# Designing a minibinder against a Fic family protein

The target was a Fic family protein from Parasutterella, possibly just one domain of it.

Target sequence: MKKWCYEVNEKRNELLKSGDIYDKYLFTFESHLDLLTIHPWVDGNGRTSRLVMNQLQFELGLIPAKILKEDIAEYIDALIKAREGHDPSVFSSFMMALHIRNLQAEITEFKKSQEVSEDKTIFS

The starting binder had 69 residues: MKKKKRKRKILRRLLRYQEAAELLKKNEKKYEKNGDTDDGKKKIEDIKFLKEYYEFMANYYKEKYLKLD

Predicted structure:
């Protein structure tokens, strides 16, 4: 835990100087996988470690990546595949795809809300 | 006034989304030269979507800011 925090904080400070948003996301997903490998949480689904990942994402100026209840099975499967295959990119690619899927759903909901608001404007 | 404070908050959000969108445009150009692999193509697609997301949000807050006049 202390070693993980130290190494992550050093890399975070380096990345704060970067404008590469995609690389920042990948770093946060790989750091999350590392944390779960070192300190599996007692709740068994990684909820606490996801909050830590979201804090890191916030510190890097990113929109935090969320895992919905519907996604938990896929998320656990990606963790297992990345560990068993010794390939962290399996997990980080899954997390990026999931984040984008959720942002896509957010845009769809924003567009629906905006269209309803404009259609219902009586006093312009 | 509450309206002046709310207008500044909206402007701050607008500028953050615009800055992120501009960074993602630079990221896109950087990675287009590496787009010959399947992994590179997926990365470019993800960057393009993130850019579009931030552009959409920037436009949303721009319109909201102008309507407070």
């Amino acid at each position: 835990m202390k070693k993980w925090c130290y190494e992550v904080n050093e890399k975070r400070n380096e990345l704060l100087k970067s404008g590469d948003i995609y690389d920042k996301y990948l770093f946060t997903f790989e750091s999350h996988l590392d944390l779960l490998t070192i300190h599996p949480w007692v709740d068994g689904n990684g909820r606490t470690s996801r909050l830590v990942m979201n804090q890191l994402q916030f510190e890097l100026g990113l929109i935090p990546a969320k895992i919905l209840k519907e996604d938990i099975a896929e998320y656990i499967d990606a963790l297992i595949k990345a560990r068993e295959g010794h390939d962290p990119s399996v997990f980080s690619s899954f997390m990026m795809a999931l984040h984008i899927r959720n942002l896509q759903a957010e845009i769809t909901e924003f567009k629906k809300s905006q269209e309803v608001s404009e259609d219902k404007t009586i006093f312009s | 006034m509450k309206k002046k404070k709310r207008k500044r908050k909206i402007l701050r959000r607008l500028l953050r989304y615009q800055e992120a969108a501009e960074l993602l445009k630079k990221n896109e150009k950087k990675y287009e030269k590496n787009g010959d692999t399947d992994d590179g193509k997926k990365k470019i697609e993800d960057i393009k979507f993130l850019k579009e997301y931030y552009e959409f949000m920037a436009n949303y807050y721009k319109e909201k800011y102008l309507k407070l006049d």

The site had two neighboring parts. Target residues G19 to Y22 met the binder's first helix and the start of its second. The rest of the second helix lay along a largely nonpolar surface formed by the target's I63 and its helical stretch from I100 to K111.

Every structure and binding outcome here came from prediction, and none from measurement. Each round edited the current lead, the best design up to that point. Edits always refer to binder residues.

## Round 1: L23P/K43E/F56L

Binder L23 rested against target G19 and I21, K43 against Y22, and F56 against I107, F110 and K111. The predicted verdict was a large loss, so the starting design remained the lead.

The variant could not be placed reliably on the target. Proline disrupts helices, which made L23P a plausible cause, but the three edits were not separated.

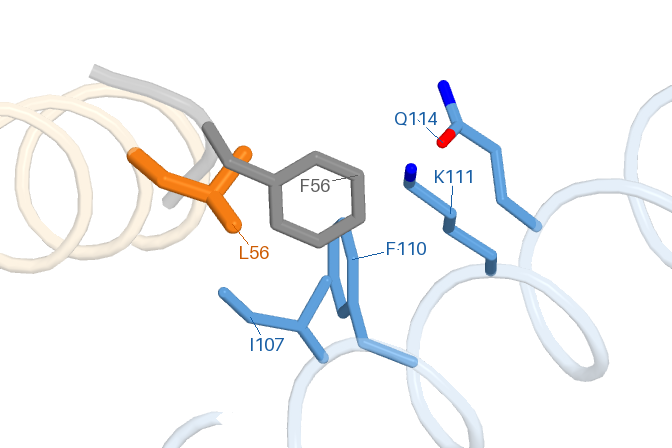
F56L beside target I107, F110, K111 and Q114, with the old side chain gray, the new one orange and target residues blue. These views use one predicted model apiece and draw its polar contacts as dashes; the description keeps to bonds found in a majority of the models.

## Round 2: F49K

Binder F49 contacted target I100, L103, Q104 and I107. Given F49K, the variant was expected to surpass the current lead in binding, and it took over.

K49 reached only I100. Binder L50 now also met I100, while binder D46 lost its hydrogen bond to target Y22. The contacts did not readily explain the gain, though a flexible, polar side chain may have let the helix settle better.

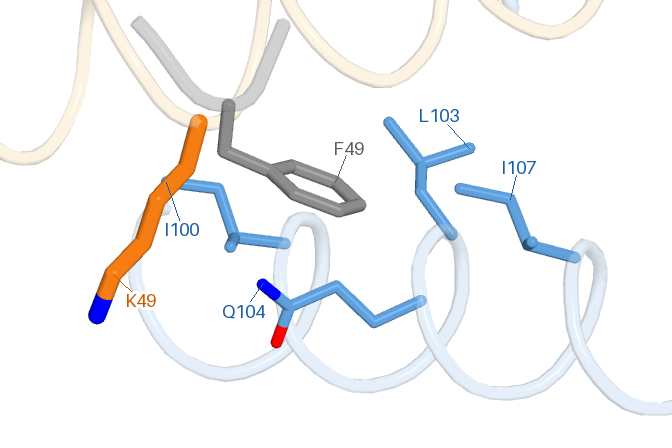
F49K with target I100, L103, Q104 and I107.

## Round 3: N27K/K30N

Binder N27 touched target D20 and hydrogen-bonded to the backbone of G19 and I21, while K30 formed a salt bridge with D20. The modelled consequence was roughly preserved binding, and the lead stood.

K27 bridged to target D20 and D23, but the backbone bonds disappeared and N30 made no lasting contact. Moving the positive charge one helical turn apparently traded one set of polar interactions for a comparable one.

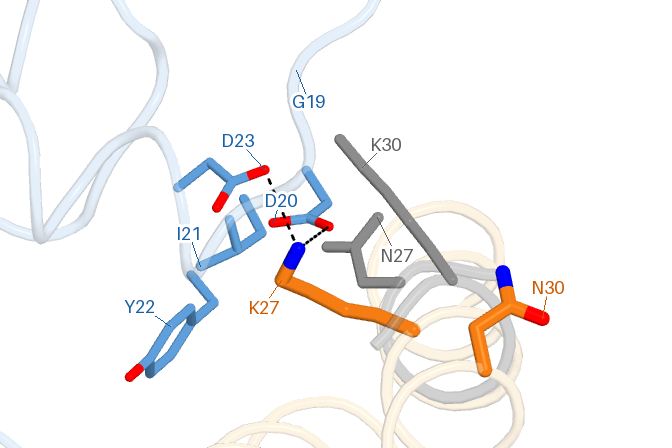
N27K/K30N with target G19, D20, I21, Y22 and D23.

## Round 4: L24E

Binder L24 lay against target I21. The prediction showed a large loss, and the edit was dropped.

E24 still touched I21, but binder N27 lost both backbone hydrogen bonds. A carboxylate pressed against isoleucine gives up water without gaining a polar partner, which probably unsettled this end of the interface.

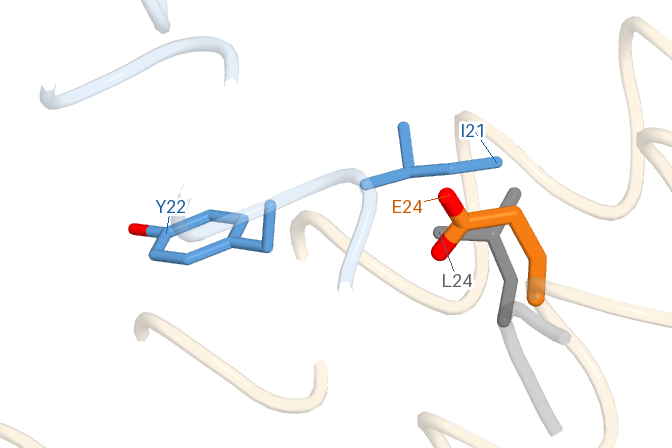
L24E with target I21 and Y22.

## Round 5: L23T/K43M/Y54I

Binder L23 contacted target G19 and I21, K43 contacted Y22, and Y54 contacted I63. The variant was expected to fall far short of the current lead in binding and was discarded.

M43 and I54 kept their partners, but T23 only grazed I21, and binder N27 lost its bond to target G19. Threonine's short reach and modest helix propensity may have contributed, as may the lost charge at 43.

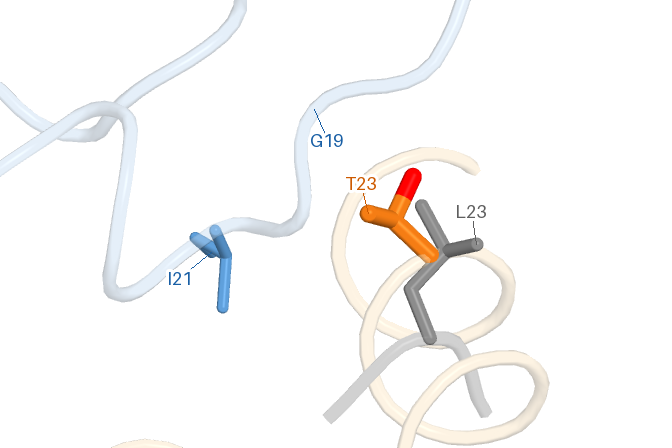
L23T with target G19 and I21.

## Round 6: L50I/Y53L/F56V

Binder L50 touched target I100. Y53 lay against I63, L103, E106 and I107 and hydrogen-bonded to E106, while F56 covered I107, F110 and K111. Predicted binding was about preserved, leaving the lead unchanged.

The binder shifted. I50 stayed on I100, L53 met I100, L103, Q104 and I107, and V56 kept only I107. Smaller nonpolar side chains seemed able to replace both rings once the helix adjusted.

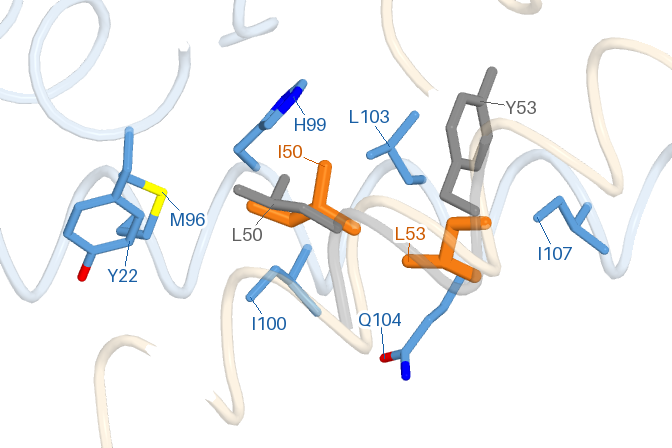
L50I/Y53L with target Y22, M96, H99, I100, L103, Q104 and I107.

## Round 7: E52R/Y53K

Binder E52 had no consistent partner, while Y53 sat among target I63, L103, E106 and I107. The computed verdict was a large loss, and neither edit was kept.

No dependable binding arrangement emerged. Lysine at 53 would have brought charge into a mostly nonpolar patch, a likely penalty, although E52R could have contributed.

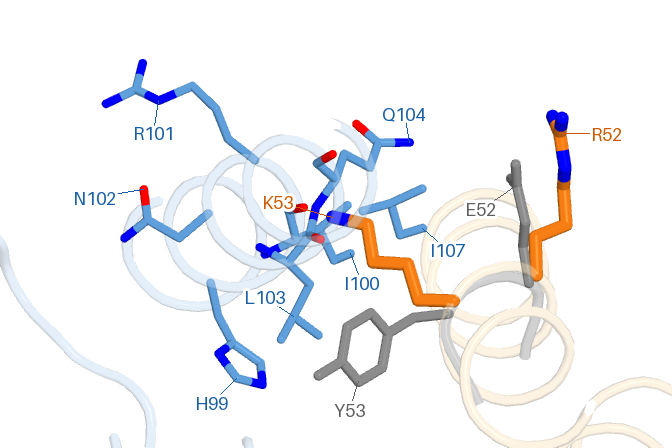
E52R/Y53K laid onto the earlier design's pose, with target H99, I100, R101, N102, L103, Q104 and I107.

## Round 8: L23Q/L24Y/F56E

Binder L23 and L24 shared target I21, with L23 also reaching G19, and F56 covered I107, F110 and K111. Given these edits, expected binding fell far below that of the current lead, which stayed.

Q23 touched I21, Y24 reached I21 and Y22, and E56 formed a salt bridge with K111. As in round 4, replacing L24 coincided with binder N27 losing its backbone bonds. That disturbance, or lost nonpolar cover at 56, may have outweighed the new bridge.

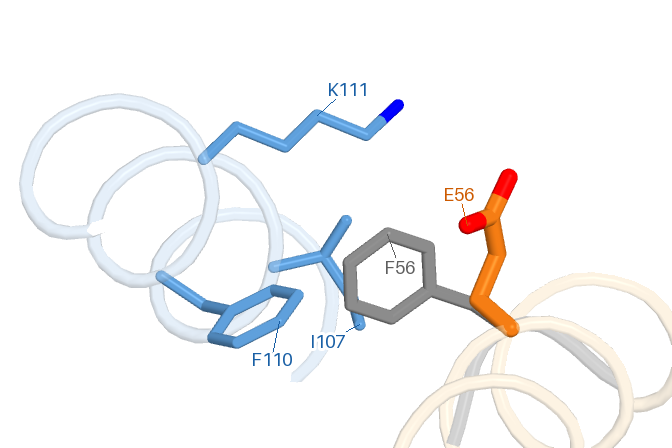
F56E with target I107, F110 and K111.

## Round 9: L23Q/N27E/K43R

Binder L23 touched target G19 and I21, N27 bonded to their backbone, and K43 leaned on Y22. The predicted consequence was strengthened binding, and all three edits were carried forward.

Q23 retained I21, and E27 hydrogen-bonded to the backbone of I21 and Y22. R43 kept Y22 and bridged to D20 and D23, while binder D46 regained its bond to Y22. This network presumably outweighed the repulsion between binder E27 and target D20. The result also suggested that L23Q alone had not caused the loss in round 8.

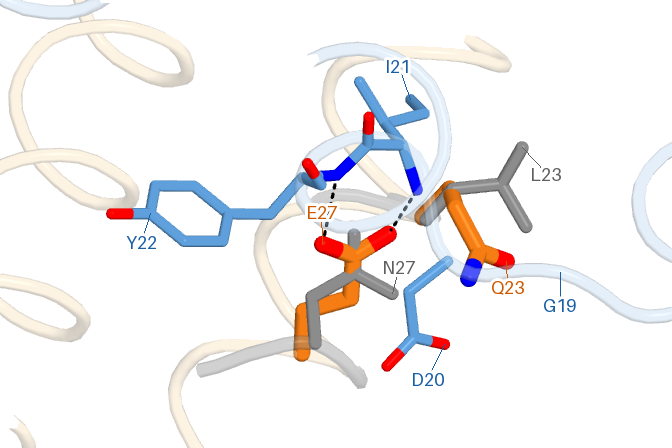
L23Q/N27E with target G19, D20, I21 and Y22.

## Round 10: G35A

Binder G35 sat in a loop, with no regular target contact. The predicted verdict was neutral, and the lead kept its glycine.

A35 likewise found no partner, so the added methyl group probably had little to affect.

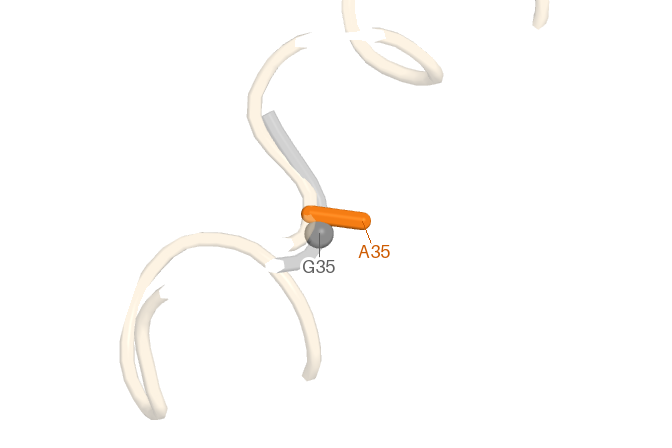
G35A, with no target residue close enough to be drawn.

## Round 11: Y54N/F56I/Y60F

Binder Y54 contacted target I63, F56 contacted I107, F110 and K111, and Y60 contacted F110. The variant was expected to outdo the current lead in binding, and replaced it.

N54 only brushed I63, I56 kept I107, and F60 stayed against F110. Binder R43 lost its bridge to target D20. The contacts did not explain the improvement, though reduced bulk may have eased the fit.

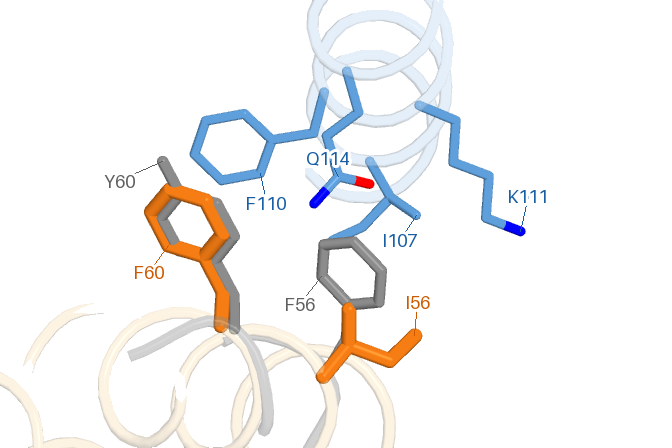
F56I/Y60F with target I107, F110, K111 and Q114.

## Round 12: E27Q/Y31H/F60I

Binder E27 bonded to the backbone of target I21 and Y22, Y31 hydrogen-bonded to D20, and F60 rested on F110. The modelled consequence was weakened binding, so the lead held.

Q27 kept only the Y22 backbone bond, H31 scarcely reached D20, and binder D46 lost its bond to Y22. I60 still touched F110. Removing the like charge near D20 apparently did not make up for a thinner hydrogen-bond network or the lost ring.

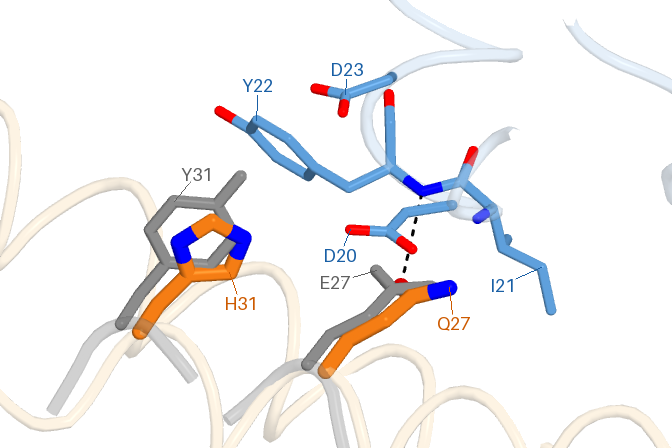
E27Q/Y31H with target D20, I21, Y22 and D23.

## Round 13: Y17H/M57L

Binder Y17 grazed target I63, and M57 contacted I107 and F110. The computed verdict was a gain, and this variant became the lead.

H17 settled against I63, and L57 met L103, E106, I107 and F110. Binder Y53 left I63 and E106 for I100 and Q104, and R43 recovered its bridge to D20. Fuller packing along the target helix was a plausible reason, though neither edit was tested alone.

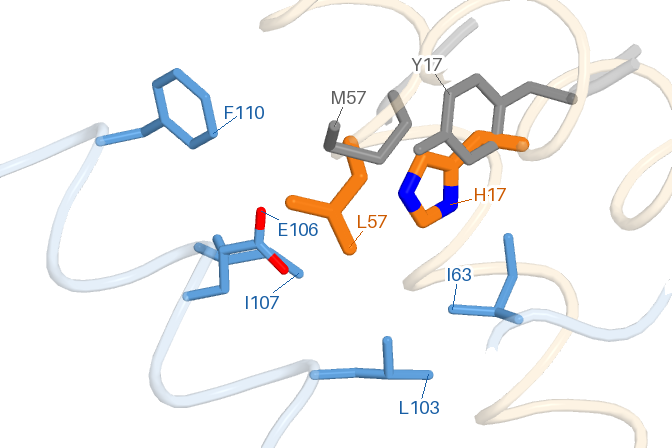
Y17H/M57L with target I63, L103, E106, I107 and F110.

## Round 14: R13K/E22K/K49L

Binder R13 and E22 had no consistent target partners, and K49 touched I100. Given these edits, the variant was expected to fall short of the current lead in binding, and it was set aside.

K13 and K22 stayed unengaged, while L49 contacted the same target residues as the original F49. The binder shifted, losing its H17 contact with target I63 and its R43 bridge to D20. Together with round 2, this suggested that a large nonpolar residue at 49 favored a poorer placement.

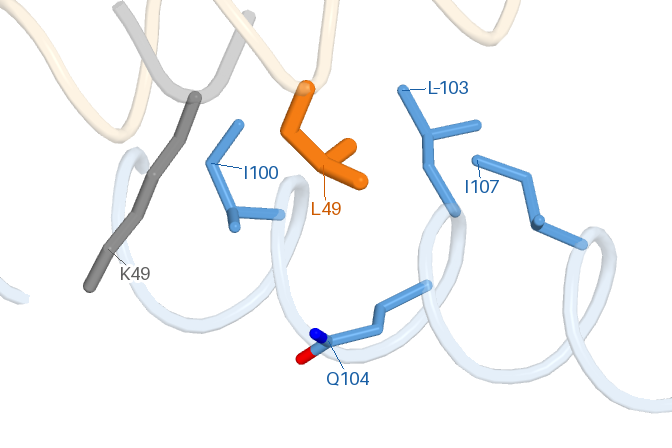
K49L with target I100, L103, Q104 and I107.

## Round 15: R16L/Y53A

Binder R16 skimmed target F58, L62 and I63, while Y53 contacted I100, L103, Q104 and I107. Predicted binding was roughly preserved, and the lead did not change.

L16 rested on I63, and A53 kept only L103. Either the new contact offset the losses or the ring had contributed little. With rounds 6 and 7, this hinted that position 53 tolerated shrinking better than added charge.

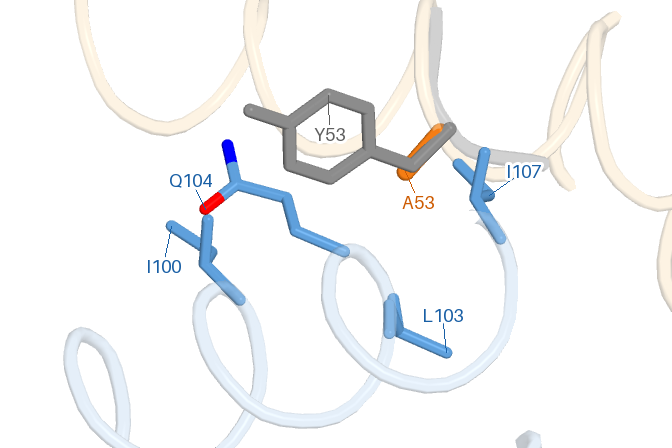
Y53A with target I100, L103, Q104 and I107.

## Round 16: R16M/I47V/K49E

Binder R16 lightly touched target F58, L62 and I63, I47 contacted Y22, and K49 contacted I100. The predicted verdict was neutral, and the edits were not kept.

M16 met I63, V47 and E49 kept their partners, and binder F60 reached target Q114. The tolerated charge reversal suggested that polarity at 49 mattered more than the sign of the charge.

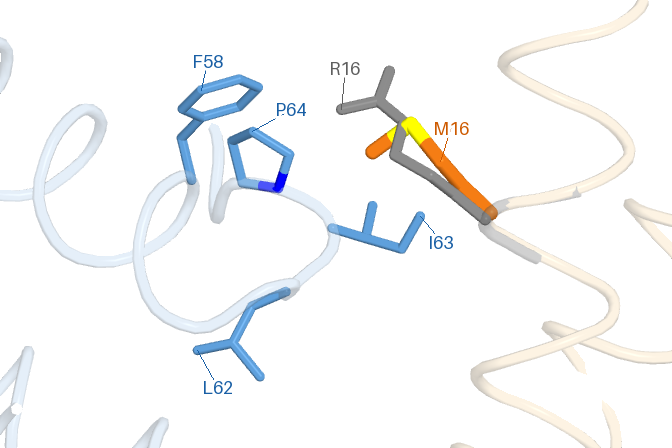
R16M with target F58, L62, I63 and P64.

## What the target wants

The best design came from round 13 and carried Y17H/L23Q/N27E/K43R/F49K/Y54N/F56I/M57L/Y60F. It was predicted to bind far better than the start, with a confidently modelled interface.

Final sequence: MKKKKRKRKILRRLLRHQEAAEQLKKEEKKYEKNGDTDDGKKRIEDIKKLKEYNEILANFYKEKYLKLD

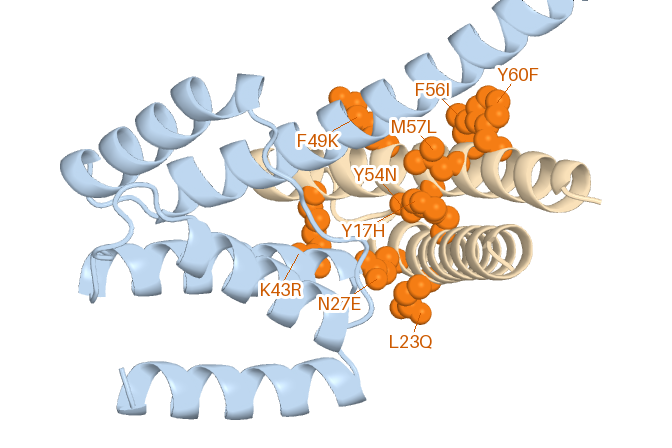
The final complex, with the target pale blue, the binder pale orange and side chains that differ from the start as orange spheres.

Around target D20 to D23, the predictions favored a nonpolar contact surrounded by polar ones. Binder L24 covered I21, E27 bonded to the target backbone, and Y31 and D46 hydrogen-bonded to D20 and Y22, respectively. Binder K30 and R43 supplied positive charge for the target's aspartates.

Along target I100 to F110, they favored mostly uncharged packing from binder L50, Y53, I56, L57 and F60, with H17 against nearby target I63. Large rings seemed dispensable at 53 and 56, and position 49 did best with a long polar side chain.

The predictions argued most directly against glutamate at binder position 24 and phenylalanine at 49. With less certainty, because those edits came in groups, they also disfavored proline or threonine at 23, tyrosine at 24, leucine at 49, charge at 53 or 56, and thinning the hydrogen bonds made by 27 and 31.